User: The target is a response regulator from Prosthecochloris: MKILVIDDDDAVLNYIREILRHDGFNVLTTDNGSTAFEKLARNCDVTAVITDIIMPEEEGIEIIKKIKSEHPHIKIVAISGGGKMSPQSYLQLAYAVGADATLRKPFGHKELLNTLQNL
The starting design is a 94-residue minibinder: SEFEKEVEKYIPALKVVIEFLKENPKKQYSDEQLVDIVKDILEVAEETENIEYFEVIIELLKLLKKNANKEMKLFLAYALLSVKTKYKEKLKKQ

Co-folded model of the target and the binder:
């Protein structure tokens, strides 16, 4: 039960990490895709990735596509915040390239854990 | 504008899906997924002035139509016609 969390927002990373560690998950965090792929290569026991799809320097949909290609057994939860465009349109693209679940920010403790349980 | 900046970020995400479909030429989506994708991209098309956006969604619609069932092919053909019409109108205003 090792989870990698990818988000460029430190506050979101810390929030997700605190929830997951409180519930006994082993959690790795990173703020970018390059480091995420390095961590996946070094941690073959990662079973799930939680990733934000809207990040300023990287395309989150590309990250999802690449993780599924290189690590097809890893379950992916795509998360998206608000914006002027519907976050639902990005989450639908995440599903299109292989995400296993989606969460819309803001989400609470229970929503995150239920999403992970249903993977 | 803030909306047009969001459209500029949306375009790369759409291009990833285009590349995914080229890499997975037998990929099929449910009717519900196709309707939802088309609804979202047409909603943006109603409001944006971004010419590249139209070029990108025309290519995406063609790829989605390729493997769709007969009923969805008609739906996607109408969506594609609508987008092409708007695209031509915006090109004339340049």
């Amino acid at each position: 039960m090792k989870i990698l969390v990818i988000d460029d927002d430190d506050a979101v990373l810390n929030y997700i990490r605190e929830i997951l560690r409180h519930d006994g998950f082993n959690v790795l965090t990173t703020d970018n895709g390059s480091t995420a792929f390095e961590k996946l290569a070094r941690n073959c026991d990662v079973t799930a990735v939680i990733t934000d799809i809207i990040m300023p320097e990287e395309e989150g949909i590309e990250i999802i596509k690449k993780i599924k290609s290189e690590h097809p057994h890893i379950k992916i939860v795509a998360i998206s915040g608000g914006g002027k465009m519907s976050p639902q349109s990005y989450l639908q693209l995440a599903y299109a390239v292989g995400a296993d679940a989606t969460l819309r920010k803001p989400f609470g403790h229970k929503e995150l854990l239920n999403t992970l349980q249903n993977l | 504008s803030e909306f047009e900046k969001e459209v500029e970020k949306y375009i790369p995400a759409l291009k990833v899906v285009i590349e995914f479909l080229k890499e997975n030429p037998k990929k099929q989506y449910s009717d519900e997924q196709l309707v939802d994708i088309v609804k979202d991209i047409l909603e943006v098309a109603e409001e944006t002035e971004n010419i590249e956006y139209f070029e990108v969604i025309i290519e995406l619609l063609k790829l989605l139509k390729k493997n769709a069932n007969k009923e969805m092919k008609l739906f996607l053909a109408y969506a594609l016609l609508s987008v092409k019409t708007k695209y031509k109108e915006k090109l004339k205003k340049q």
Where do they meet?

Advisor: The binder's first two helices and the loop between them face a hydrophobic patch around target I61, M85, Y90, L93 and V97, bordered by the charged E59, E62 and K65. Nothing here has been made or assayed, so all structures and binding effects are predictions.

User: What do the binder substitutions L14V and D40S do?

Advisor: The design is predicted to bind far more weakly, with no reliable pose. Originally, L14 in helix 1 rests on target L93, and D40 in helix 2 on target S89. Valine may be too short, but either substitution could be responsible.

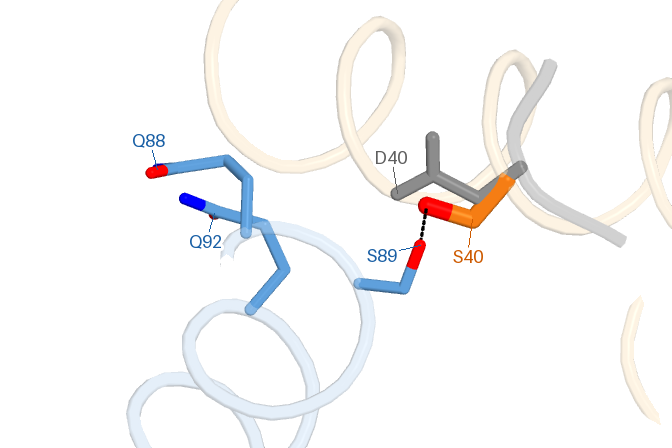
D40S near target Q88, S89 and Q92, with the old side chain gray, the new one orange and target residues blue. The close-ups each come from a single predicted structure, whose polar contacts are dashed; a bond that most other predictions lack is treated as absent in the text.

User: What about P12K with D36N?

Advisor: This design is predicted to bind more tightly and becomes the best design so far. The contacts don't explain why: position 12 still grazes target E59, and position 36 still meets target Q92. Removing proline may steady helix 1, and lysine suits an acidic neighbor.

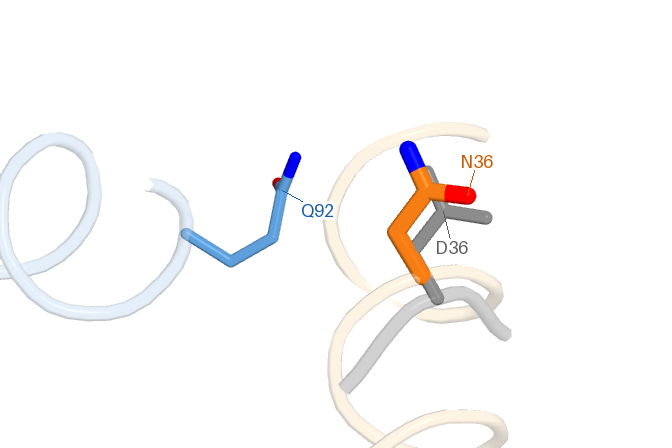
D36N beside target Q92.

User: Building on that, L14F and F20E?

Advisor: Together they are predicted to be very harmful, and no dependable pose emerges. Phenylalanine may crowd target L93, while glutamate replaces the ring that covered target K65 and V97 with a charge ill-suited to valine.

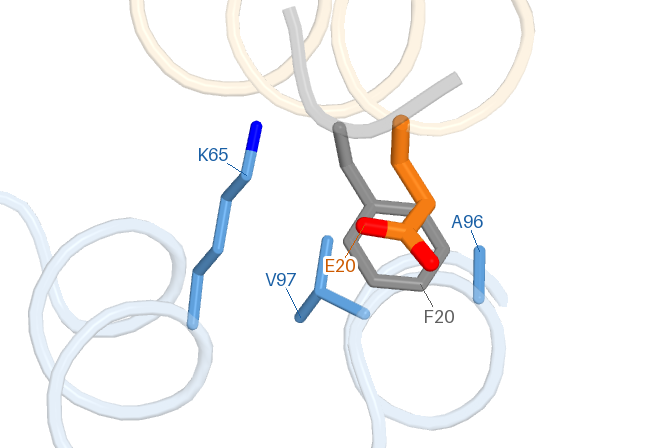
F20E near target K65, A96 and V97.

User: A13N and V17L, both in helix 1?

Advisor: Predicted binding is much weaker, and the binder's placement becomes uncertain. A13 lay against target Y90, and V17 against target L93 and V97. Leucine may not fit valine's space, though asparagine, a poorer helix former than alanine, could contribute.

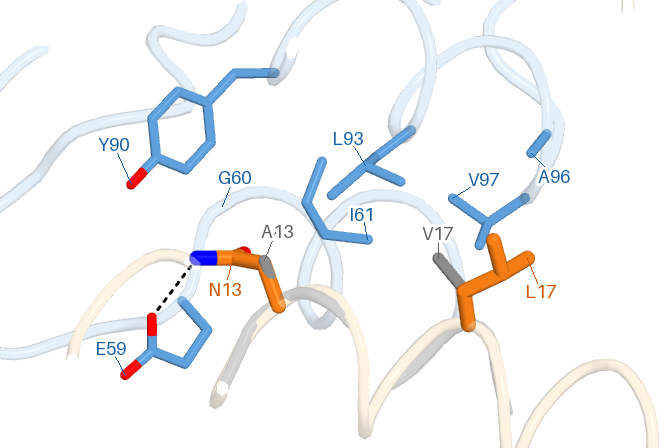
A13N and V17L with target I61, Y90, L93 and V97.

User: How do E6L and V17W fare?

Advisor: They are predicted to be strongly harmful, leaving no credible complex. E6 lay along target K84 and M85, and leucine cannot offer that loop side-chain hydrogen bonds. Tryptophan is probably too bulky for V17's place against target L93 and V97.

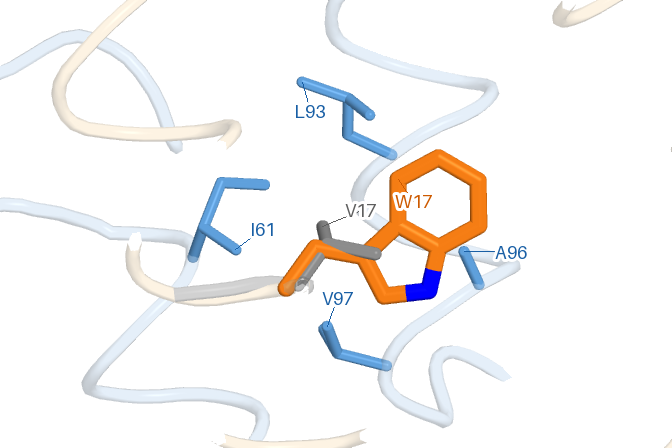
V17W facing target I61, L93, A96 and V97.

User: And Y10F with Y29F?

Advisor: The design is predicted to bind far more weakly, without a trustworthy pose. Y10 nestled among target M85, S89, Y90 and L93, while Y29, in the binder's loop, hydrogen-bonded to the backbone of target A96. Only the hydroxyls are removed, suggesting that at least one matters.

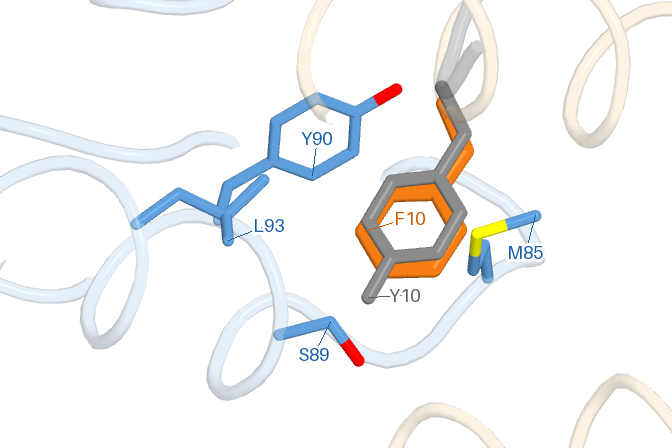
Y10F among target M85, S89, Y90 and L93.

User: What happens with K9R and D40S?

Advisor: The pair is predicted to be helpful, giving a new best design so far. R9 skims target E59 and Y90 as lysine did, and also I54, while S40 still meets target S89. Binder E6 gains contact with target G83 and hydrogen bonds to the backbone of K84 and M85. Neither substitution can take sole credit, but L14V now looks the likelier cause of the first design's loss.

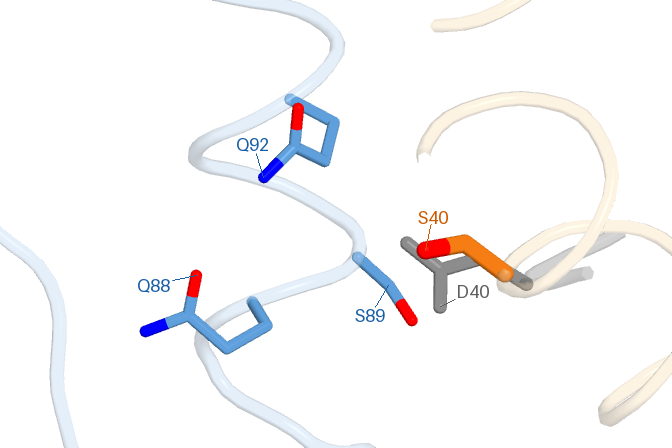
D40S beside target Q88, S89 and Q92.

User: V16A with L74S?

Advisor: Much weaker binding is predicted. A16 still touches target I61 and E62, but trades packing against target K65 for a hydrogen bond from its own backbone, and binder E23 loses its salt bridge to that lysine. Position 74, in helix 4, makes no lasting target contact, though serine there might destabilize the binder's fold.

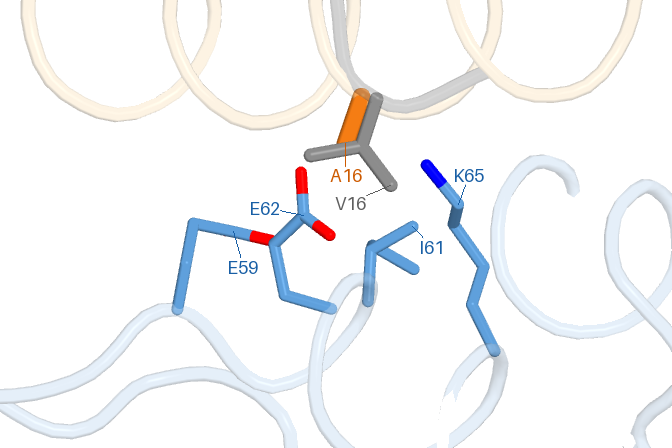
V16A near target I61, E62 and K65.

User: R9E and Y10T?

Advisor: These are predicted to be very harmful, and the pose is unresolved. Threonine probably cannot fill the tyrosine's place between target M85, Y90 and L93, and E9 brings a like charge toward target E59.

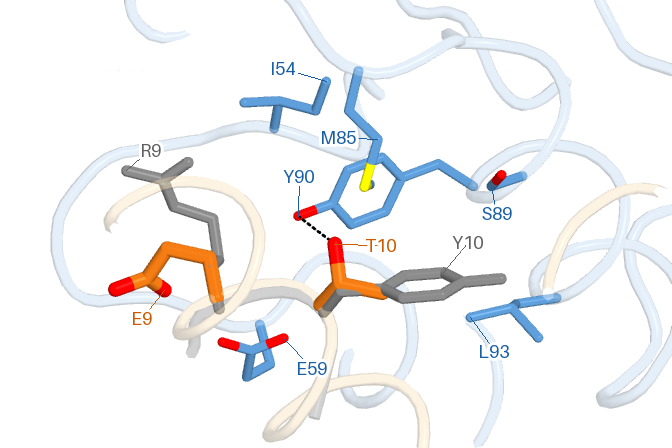
Y10T and R9E with target E59, M85, Y90 and L93.

User: What about E6D and S40A?

Advisor: They are predicted to be harmless but no real gain, so neither is kept. D6 loses contact with target G83 yet retains the backbone hydrogen bonds to K84 and M85. A40 still meets target S89, and binder R9 settles against target I54. Serine's hydroxyl appears dispensable.

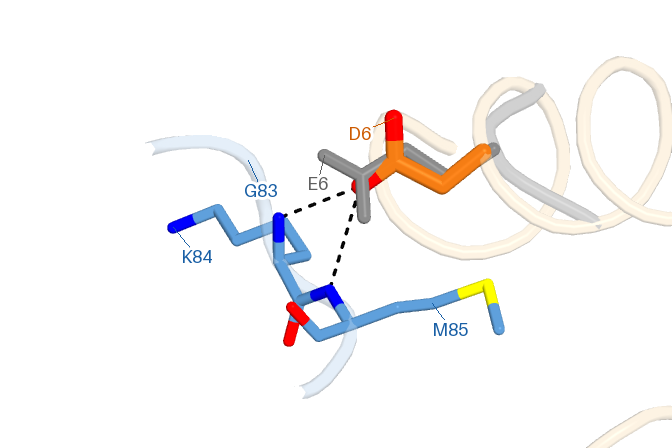
E6D beside target G83, K84 and M85.

User: K12Y together with V17Y?

Advisor: This design is predicted to bind much more weakly, with no convincing placement. Y12 removes a positive charge near target E59, and Y17 puts a large ring where valine met target L93. Every enlargement at 17 has accompanied a large predicted loss, which suggests little room.

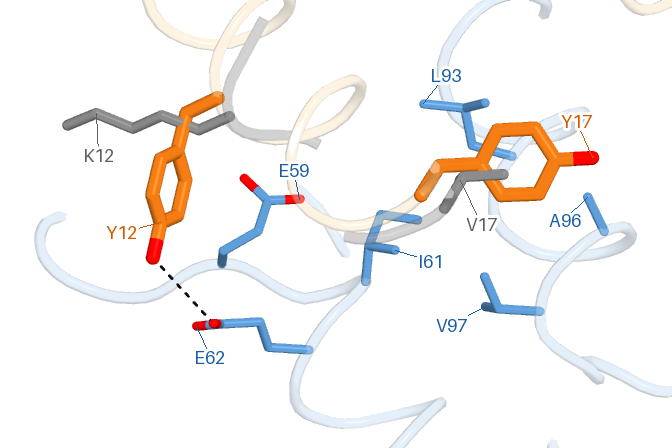
V17Y and K12Y with target E59, I61, L93 and V97.

User: How about E19D and F20L?

Advisor: The prediction is far weaker binding and no reliable pose. E19 formed a salt bridge with target K65, close to target E62, and the shorter aspartate may miss it. Leucine may also cover target K65 and V97 less well than F20.

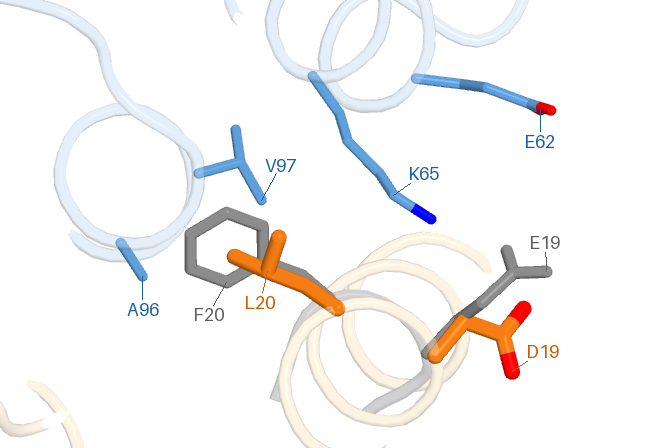
F20L and E19D near target E62, K65 and V97.

User: And glutamates at both 12 and 14, K12E and L14E?

Advisor: The pair is predicted to be very harmful. E12 loses touch with target E59, plausibly through repulsion, and E14 only brushes target L93, a poor partner for a charge. Binder R9 gains packing on target I54 and binder E43 a hydrogen bond to target S89, evidently without compensating.

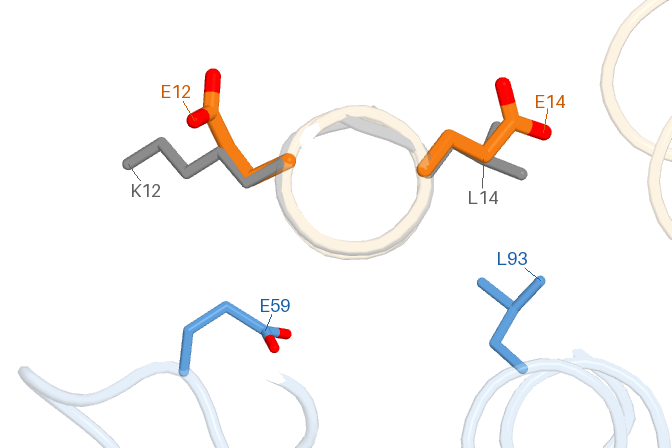
L14E and K12E with target E59 and L93.

User: What do E2D and F20I do?

Advisor: The design is predicted to bind far more weakly. D2 still meets target K84, and I20 still meets target K65 and V97, although binder A13 loses target Y90. That hardly explains so large a drop; perhaps branched isoleucine seats helix 1 less well than a flat ring.

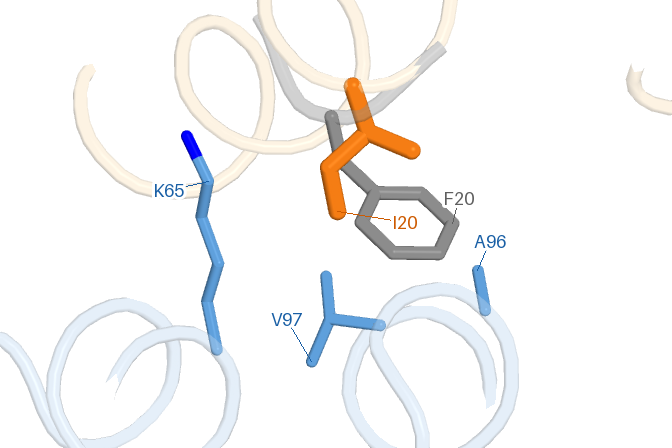
F20I near target K65, A96 and V97.

User: Y10R with Q33R?

Advisor: A large loss of binding is predicted. R10 keeps target M85 and Y90 and hydrogen-bonds to target S89 and the backbone of S86, but no longer reaches L93. R33, in helix 2, hydrogen-bonds to target Q92 and lies against Y95, while binder S40 gains target Q88. The new polar contacts seemingly cannot replace aromatic packing.

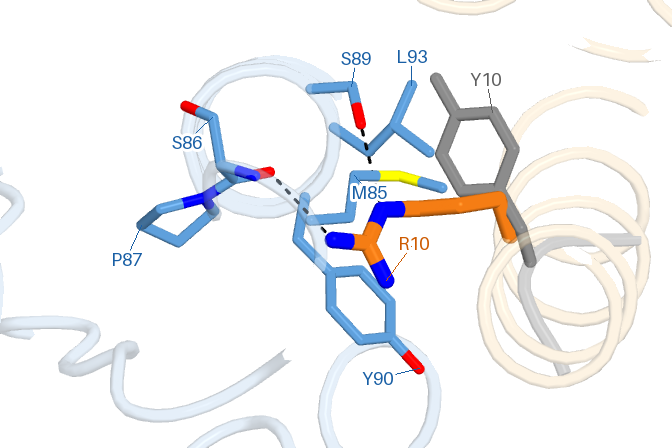
Y10R among target M85, S86, S89, Y90 and L93.

User: V16Y and Y29F?

Advisor: They are predicted to be strongly harmful, and the docking is uncertain. Tyrosine may overfill V16's place among target I61, E62 and K65, while F29 lacks the hydroxyl for bonding to target A96's backbone.

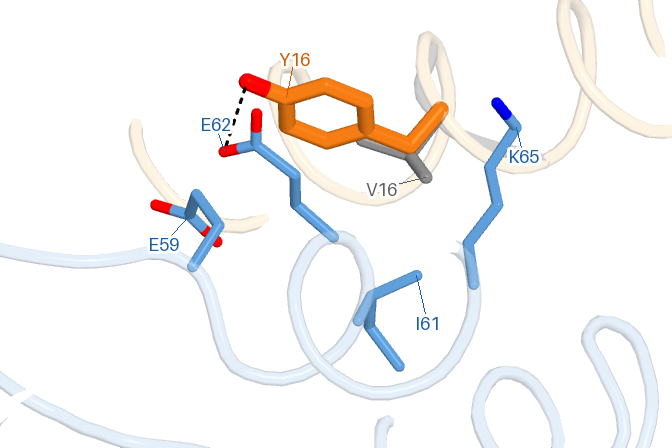
V16Y facing target I61, E62 and K65.

User: What about A13E and Q33L?

Advisor: This design is predicted to bind more tightly and is now the best design so far. E13 keeps alanine's contacts with target I61 and Y90, adds E59, and hydrogen-bonds to the backbone of target G60 and I61. Those residues begin a helix, where free amide groups typically welcome a carboxylate. L33 packs against target Q92 and Y95, whereas glutamine only grazed Y95, and binder R9 gains target I54. Either substitution, or both, may be responsible.

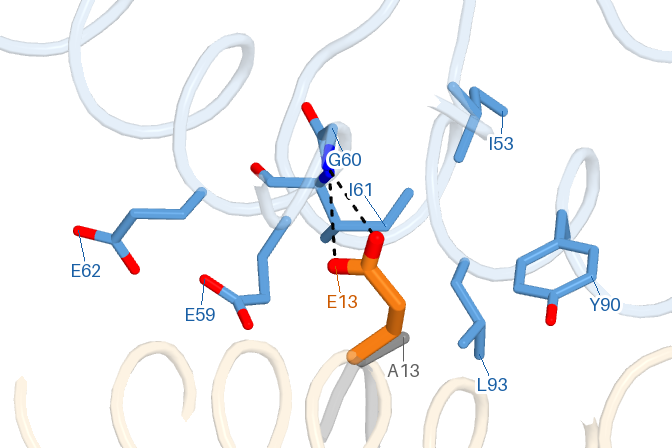
A13E with target E59, G60, I61 and Y90.

User: And L33F with L42Q?

Advisor: They are predicted to be harmless, with binding about unchanged, and are not kept. F33 retains target Y95 and swaps Q92 for A96, which binder V17 also gains. However, binder E13, N36 and S40 lose target Y90, Q92 and S89 respectively, so gains and losses may cancel. Position 42, in helix 2, has no persistent target contact either way.

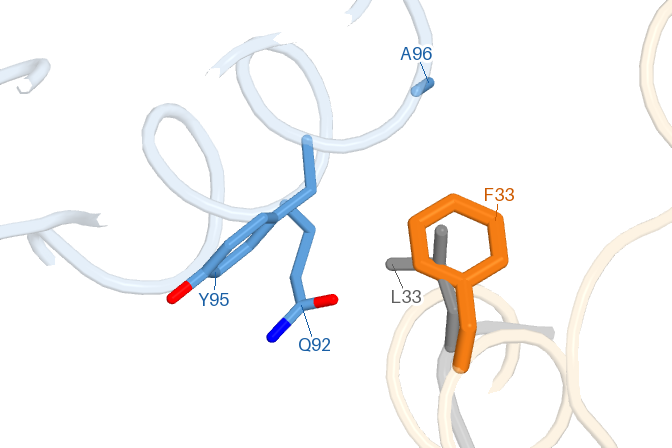
L33F beside target Q92, Y95 and A96.

User: Which design is best overall?

Advisor: The one carrying K9R, P12K, A13E, Q33L, D36N and D40S. It has a confidently modelled interface and is predicted to bind far more tightly than the start.
Its sequence is: SEFEKEVERYIKELKVVIEFLKENPKKQYSDELLVNIVKSILEVAEETENIEYFEVIIELLKLLKKNANKEMKLFLAYALLSVKTKYKEKLKKQ

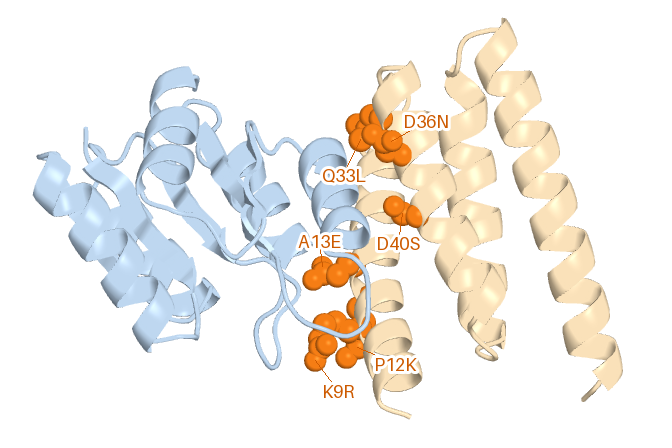
The final complex, target pale blue and binder pale orange, with side chains that differ from the start as orange spheres.

User: So what does this target want from a binder?

Advisor: Substitutions came in pairs, so single-position preferences are inferences. The predictions favor a closely fitted hydrophobic face on binder helix 1: Y10 among target M85, Y90 and L93, L14 and V17 on target L93, V16 by target I61, and F20 over target K65 and V97.

Around that face, they favor side chains that bond to the target's backbone: an acid at binder 6 for K84 and M85, glutamate at 13 for G60 and I61, and tyrosine at 29 for A96. They also favor positive residues at binder 9 and 12 near target E59, glutamates at 19 and 23 near target K65, a hydrophobic residue at 33 against target Y95, and neutral residues at 36 and 40.

They disfavor enlarging binder 17, resizing 14 or 16, replacing the aromatics at 10, 20 and 29, and putting charge into the hydrophobic face.